An antibody Fv against a Criibacterium bergeronii transcriptional repressor

A phenylalanine on one of the target's helices, next to a glutamate in the sequence, marks a site where hydrophobic and acidic side chains lie together. The target is a transcriptional repressor from Criibacterium bergeronii, possibly just one domain of it. All structures and effects described here come from computation rather than experiment.

Target sequence: MDKSEVIGLIKKDKKRLTKAKLLIIDYFEDNTDFVDVNTVCEFIGSFADVTTIYRNLEYLEQIGYLELYMRDDKRWYRKKEDYEAHEHYITCKICGKKELLHFCPFTNLENKDIKDFDVKEHIFELIGICNSCRNNKNEK

Starting Fv, which is the initial running best: VH: EVQLQQSGPELVKPGASVKMSCKASGYTSDRTYMNWVKQSHGKSLEWIGRIYLSLGFVFYNQKFKGKATLTVDKSSRTAHMELRSLTSADSALYFCVRADQLRPVILLYWGQGTTVTVSS VL: DILLTQSPAILSVSPGERVSFSCRASQSVGNYLHWYQQRTNGSPRLVIKYASTLESGIPSRFSGSGSGTDFTLSINSVESEDIADYYCQQSGSAPFTFGGGTKLEIK

Residues are numbered sequentially along each chain, not by an antibody scheme. Each mutant is made from the running best and compared with it.

What happens with heavy-chain L55->A in CDR-H2 and V105->K in CDR-H3? Result: Predicted affinity decreases sharply. L55 packs against target L22 and V105 against target E42, but the mutant has no reliable bound pose. Alanine offers less hydrophobic surface, and lysine's charge brings no evident rescue, though neither replacement can be blamed alone.

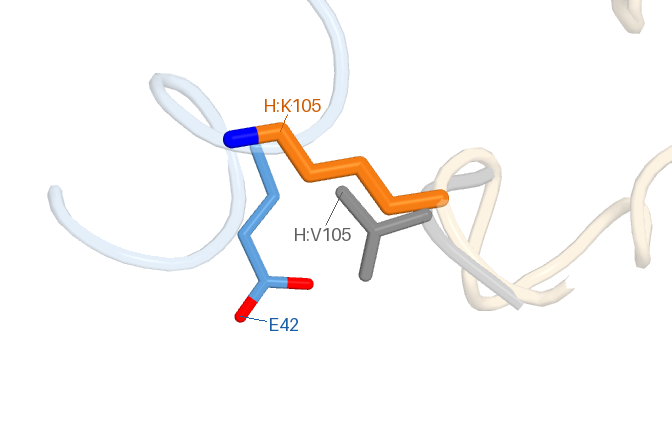
Heavy-chain V105->K near target E42, overlaid on the earlier pose, with the old side chain gray, the new one orange and target residues blue. Only one of the repeated predictions is pictured each time, with dashes for its possible hydrogen bonds; the text counts only contacts that most of the models share.

How do heavy-chain S54->D and L102->I fare? Result: The pair is predicted to weaken binding. Position 54 trades a hydrogen bond to target D26 for a salt bridge with target K3, but also puts a negative charge beside D26, which may cancel the benefit. Position 102 exchanges packing on target N31 for a backbone hydrogen bond to target Y27.

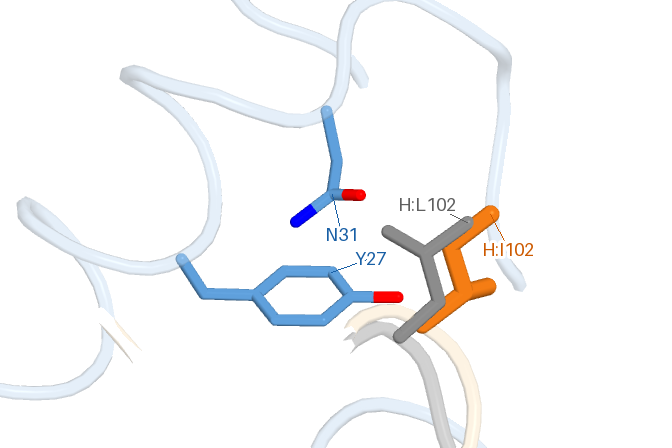
Heavy-chain L102->I with target Y27 and N31.

What about heavy-chain Y33->K in CDR-H1 with L55->I? Result: This mutant underperforms badly in silico. Y33 packs on target F43 and F47 and hydrogen-bonds to the F43 backbone, while L55 rests on target L22. No dependable pose emerges for the mutant. Lysine is probably a poor substitute among aromatic rings, although the branched isoleucine may contribute.

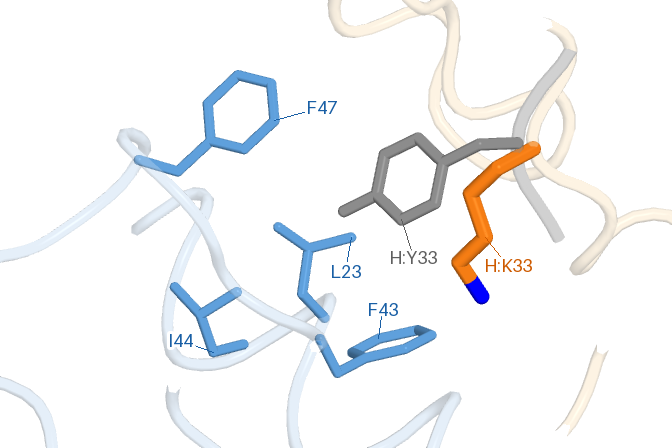
Heavy-chain Y33->K, overlaid on the earlier pose, with target L23, F43, I44 and F47.

What follows from heavy-chain S29->Y and light-chain Y32->F? Result: Predicted affinity decreases. Heavy-chain Y29 keeps the serine's hydrogen bond to target D30 and adds packing there. Light-chain F32 still packs on target E42 but lacks the hydroxyl that bonded to it, a plausible source of the loss.

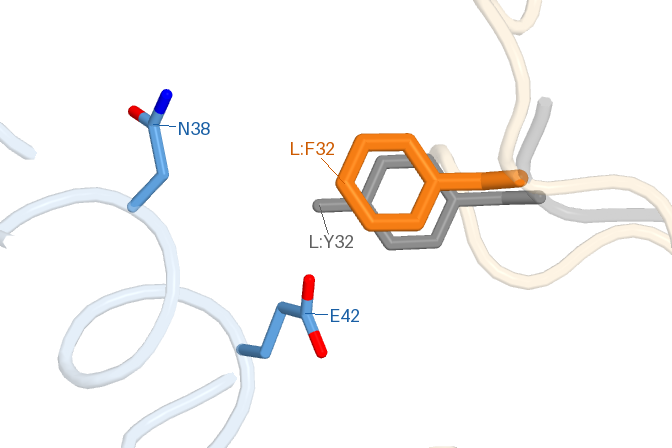
Light-chain Y32->F with target N38 and E42.

What does heavy-chain V105->N do alone? Result: It is predicted to weaken binding. Asparagine packs on target E42 as valine does, and heavy-chain R103 gains packing and a hydrogen bond with target T39. However, light-chain Y32 loses its hydrogen bond to E42, again suggesting that this bond matters.

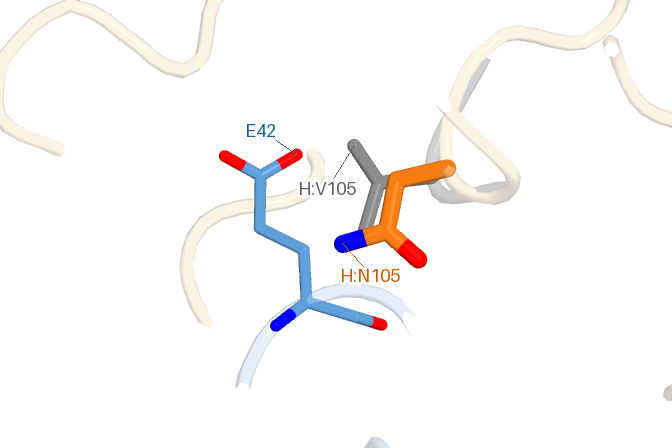
Heavy-chain V105->N with target E42.

How does the Fv respond to heavy-chain R31->H and S54->T? Result: Predicted affinity falls steeply. R31 forms salt bridges with target D26 and D30 and packs on both and on target E29. Histidine, shorter and mostly neutral, manages only a hydrogen bond to D26 and packing on D30. T54 preserves the serine's bond to D26, so the lost salt bridges are the likelier cause.

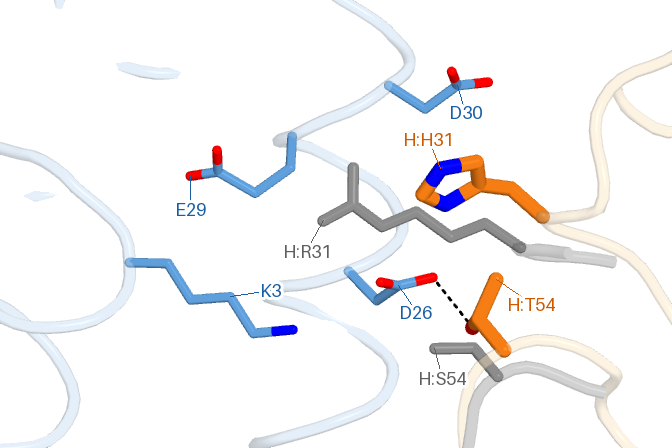
Heavy-chain R31->H and S54->T with target K3, D26, E29 and D30.

What is the effect of heavy-chain L55->Y? Result: The mutant outperforms in silico and becomes the running best. Tyrosine keeps leucine's packing on target L22, adds packing on D26, and hydrogen-bonds to target K3 and D26. A ring with a polar tip seems to suit this boundary between hydrophobic and charged surface. Heavy-chain S54 gives up its bond to D26, while heavy-chain L102 gains packing on target Y27.

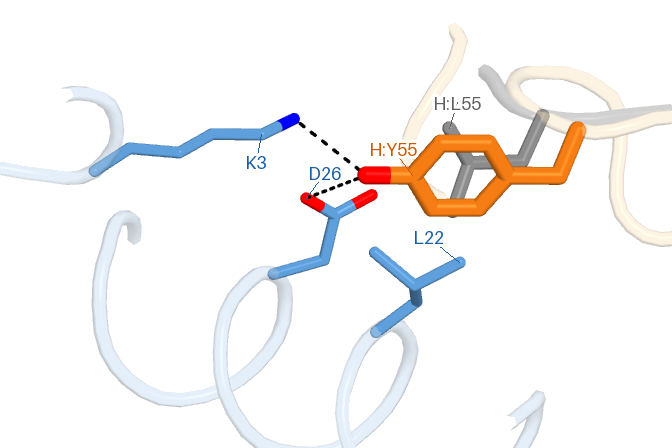
Heavy-chain L55->Y with target K3, L22 and D26.

How do heavy-chain Y33->E and R103->Y compare? Result: They are predicted to weaken binding greatly, and no trustworthy pose is found. The replacements remove the ring that meets target F43 and F47, and the arginine that packs on target T39 and pairs with E42. Both charged substitutes tried at position 33 accompany large predicted losses, though neither is tested alone.

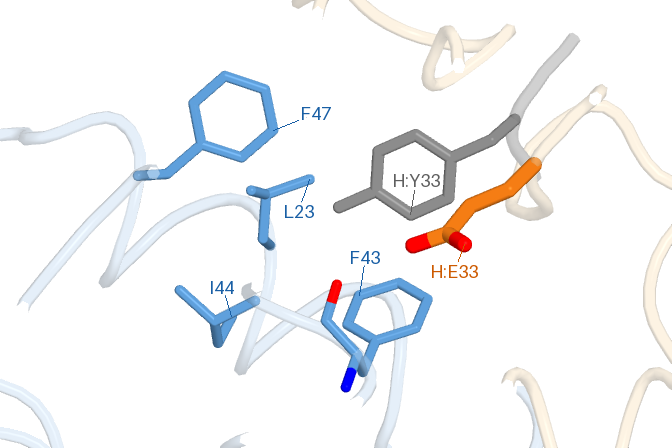
Heavy-chain Y33->E with target L23, F43, I44 and F47.

What comes of heavy-chain S29->G with R103->L? Result: The mutant underperforms in silico. S29 only grazes target D30 by now, whereas R103 holds a salt bridge to target E42 and packs on T39. Neither new residue makes lasting contact. Heavy-chain L102 also loses packing on target Y27, and heavy-chain P104 on E42, suggesting that the arginine helps seat CDR-H3.

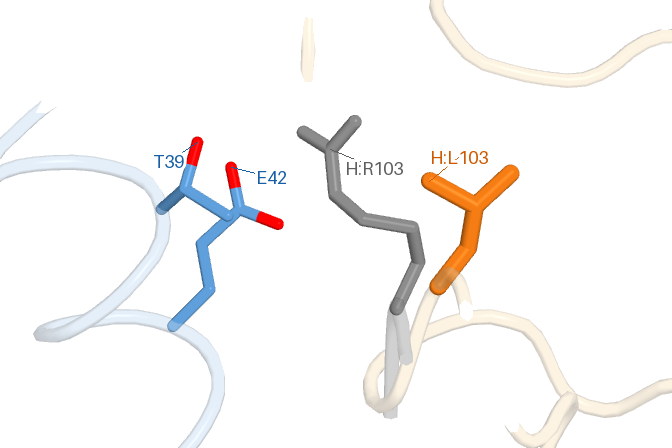
Heavy-chain R103->L with target T39 and E42.

What happens with heavy-chain G56->D and Q101->K? Result: Predicted affinity increases, and both replacements carry forward. Glutamine's hydrogen bond to target D30 gives way to lysine's salt bridge and packing, a natural match for an acidic patch. Heavy-chain Y55 loses its bond to target D26. Position 56 has no steady contact before or after, so lysine is the likelier contributor, though it is not isolated.

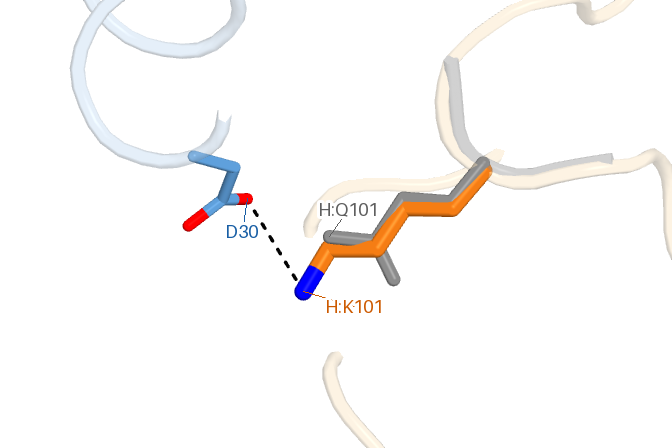
Heavy-chain Q101->K with target D30.

What about heavy-chain Y55->H and P104->M? Result: A large drop in affinity is predicted. Histidine retains packing on target L22 but loses the bond to K3 and the packing on D26. Methionine keeps proline's contact with target F43 but not with E42. Heavy-chain K101 also loses its salt bridge to target D30, and new contacts there from heavy-chain S29 and R31 apparently do not compensate.

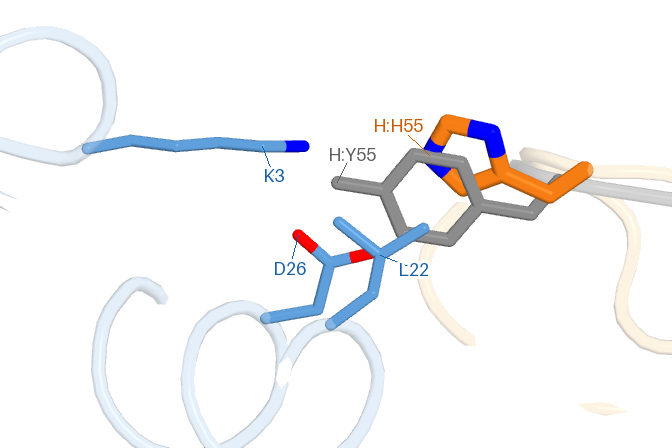
Heavy-chain Y55->H with target K3, L22 and D26, the old binder overlaid on the new pose.

How do heavy-chain K101->P and L102->Y fare? Result: Together they are predicted to weaken binding. Proline gives up the salt bridge to target D30 and merely brushes target Y27, N31 and F43. Tyrosine keeps packing on N31, reaches target V35, and swaps packing on Y27 for a backbone hydrogen bond. The missing charge pair may outweigh these additions.

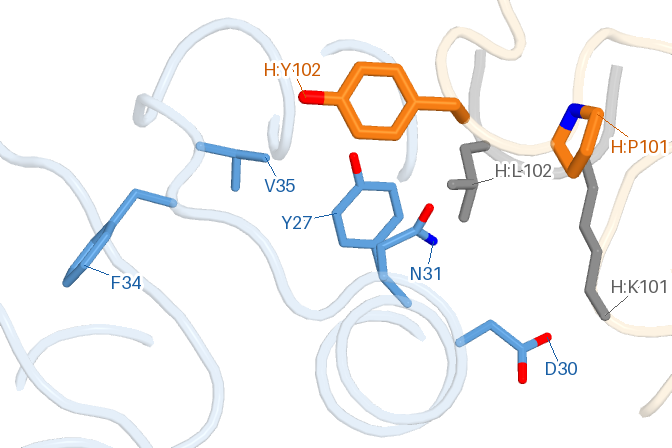
Heavy-chain K101->P and L102->Y with target Y27, D30, N31, F34 and V35.

What does heavy-chain S54->M do? Result: Predicted affinity is essentially unchanged, and the replacement is not kept. Serine lightly touches target D26, and methionine only skims D26 and K3. Heavy-chain Y55 regains its bond to D26 without a clear net benefit. Position 54 now appears peripheral.

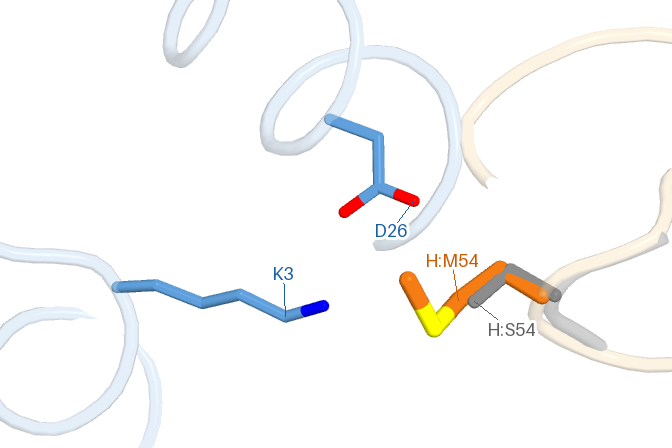
Heavy-chain S54->M with target K3 and D26.

What follows from heavy-chain Y52->R and F57->D? Result: The mutant underperforms by a wide margin in silico. Y52 packs on target L23, D26 and F43 and hydrogen-bonds to D26, while F57 covers target K19, L22, L23 and F47. The mutant cannot be placed with confidence, plausibly because two charges replace two rings over largely hydrophobic surface.

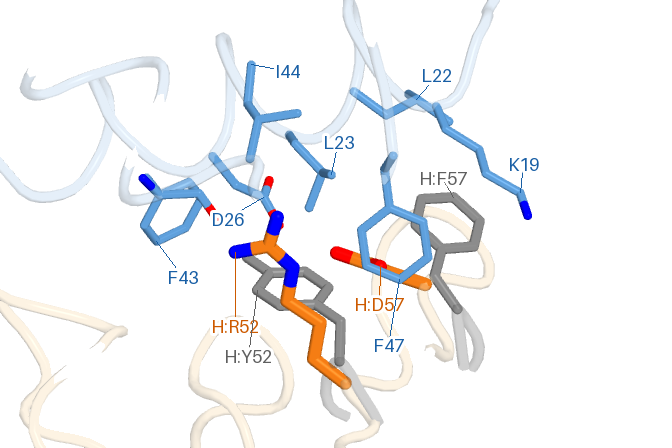
Heavy-chain Y52->R and F57->D, overlaid on the earlier pose, with target K19, L22, L23, D26, F43, I44 and F47.

And heavy-chain L102->Y with P104->N? Result: Predicted affinity decreases greatly. Tyrosine packs on target N31 but loses leucine's contact with Y27. Asparagine hydrogen-bonds to the backbone of target E42 and F43 and keeps packing on F43, but not on E42. Both mutants lacking P104 suffer large predicted losses, so its rigidity may help shape the loop, although each carries a second replacement.

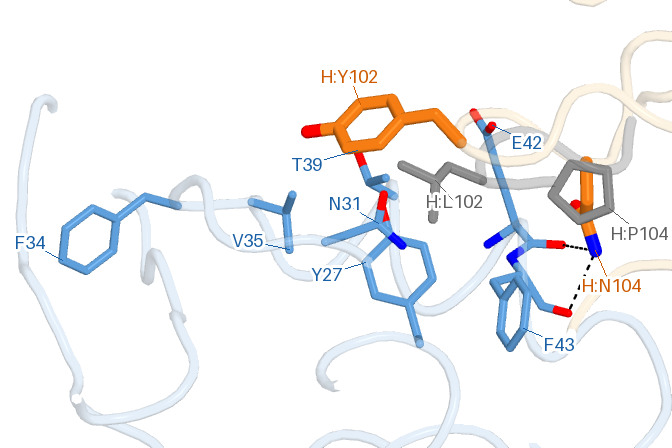
Heavy-chain L102->Y and P104->N with target Y27, N31, F34, V35, T39, E42 and F43.

What is the effect of heavy-chain L53->P and S54->A? Result: The pair is predicted to strengthen binding and joins the running best. Position 53 makes no steady contact in either form, and alanine, like serine, only grazes target D26. Heavy-chain Y55 recovers its bond to D26, but that also occurs with S54->M, so contacts do not explain the gain. Proline may steady CDR-H2.

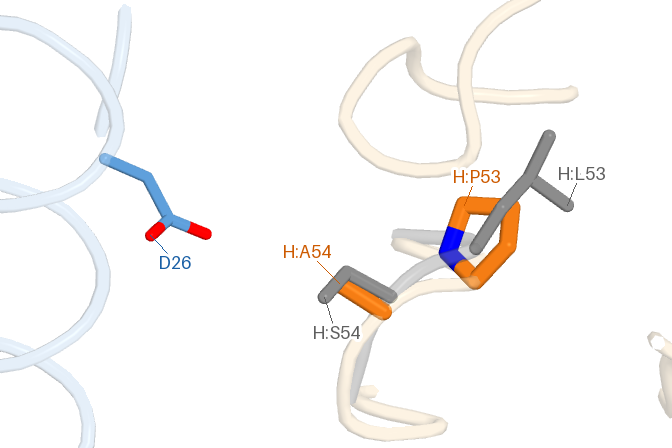
Heavy-chain L53->P and S54->A with target D26.

What happens with heavy-chain V105->R? Result: It underperforms in silico. Arginine packs on target E42, as valine does, without forming a salt bridge. The contacts offer no clear explanation, but valine is favored over every polar or charged residue tried here.

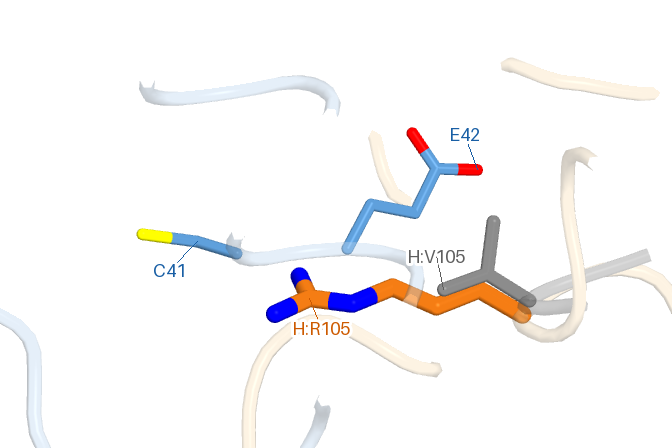
Heavy-chain V105->R with target C41 and E42.

The best design overall carries heavy-chain L53->P, S54->A, L55->Y, G56->D and Q101->K. It far outperforms the start in silico and has a confidently predicted interface.

Final Fv: VH: EVQLQQSGPELVKPGASVKMSCKASGYTSDRTYMNWVKQSHGKSLEWIGRIYPAYDFVFYNQKFKGKATLTVDKSSRTAHMELRSLTSADSALYFCVRADKLRPVILLYWGQGTTVTVSS VL: DILLTQSPAILSVSPGERVSFSCRASQSVGNYLHWYQQRTNGSPRLVIKYASTLESGIPSRFSGSGSGTDFTLSINSVESEDIADYYCQQSGSAPFTFGGGTKLEIK

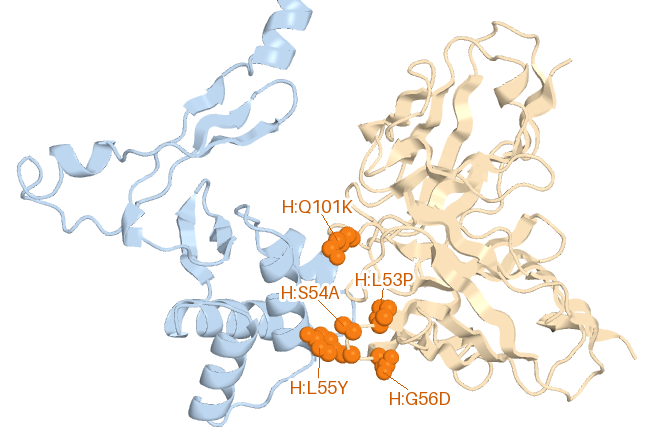
The final complex, with the target pale blue, the binder pale orange and side chains that differ from the start as orange spheres.

What does this target want from a binder? The predictions favor aromatic rings at heavy-chain 33, 52 and 57 over target L22, L23, F43 and F47, and tyrosine at heavy-chain 55 to link L22 with K3 and D26. They favor positive charges at heavy-chain 31 and 101 for target D26 and D30. Target E42 is best served by heavy-chain R103 and the hydroxyls of light-chain Y32 and Y50, with compact heavy-chain P104 and V105 alongside. Heavy-chain L102 suits target Y27 and N31.

The predictions discourage charges in place of the aromatic rings, an acid beside target D26, polar or charged residues at heavy-chain 105, and loss of the salt bridges. Only the preferences at heavy-chain 55 and 105 rest on single replacements; the rest are inferred from paired changes or modelled contacts.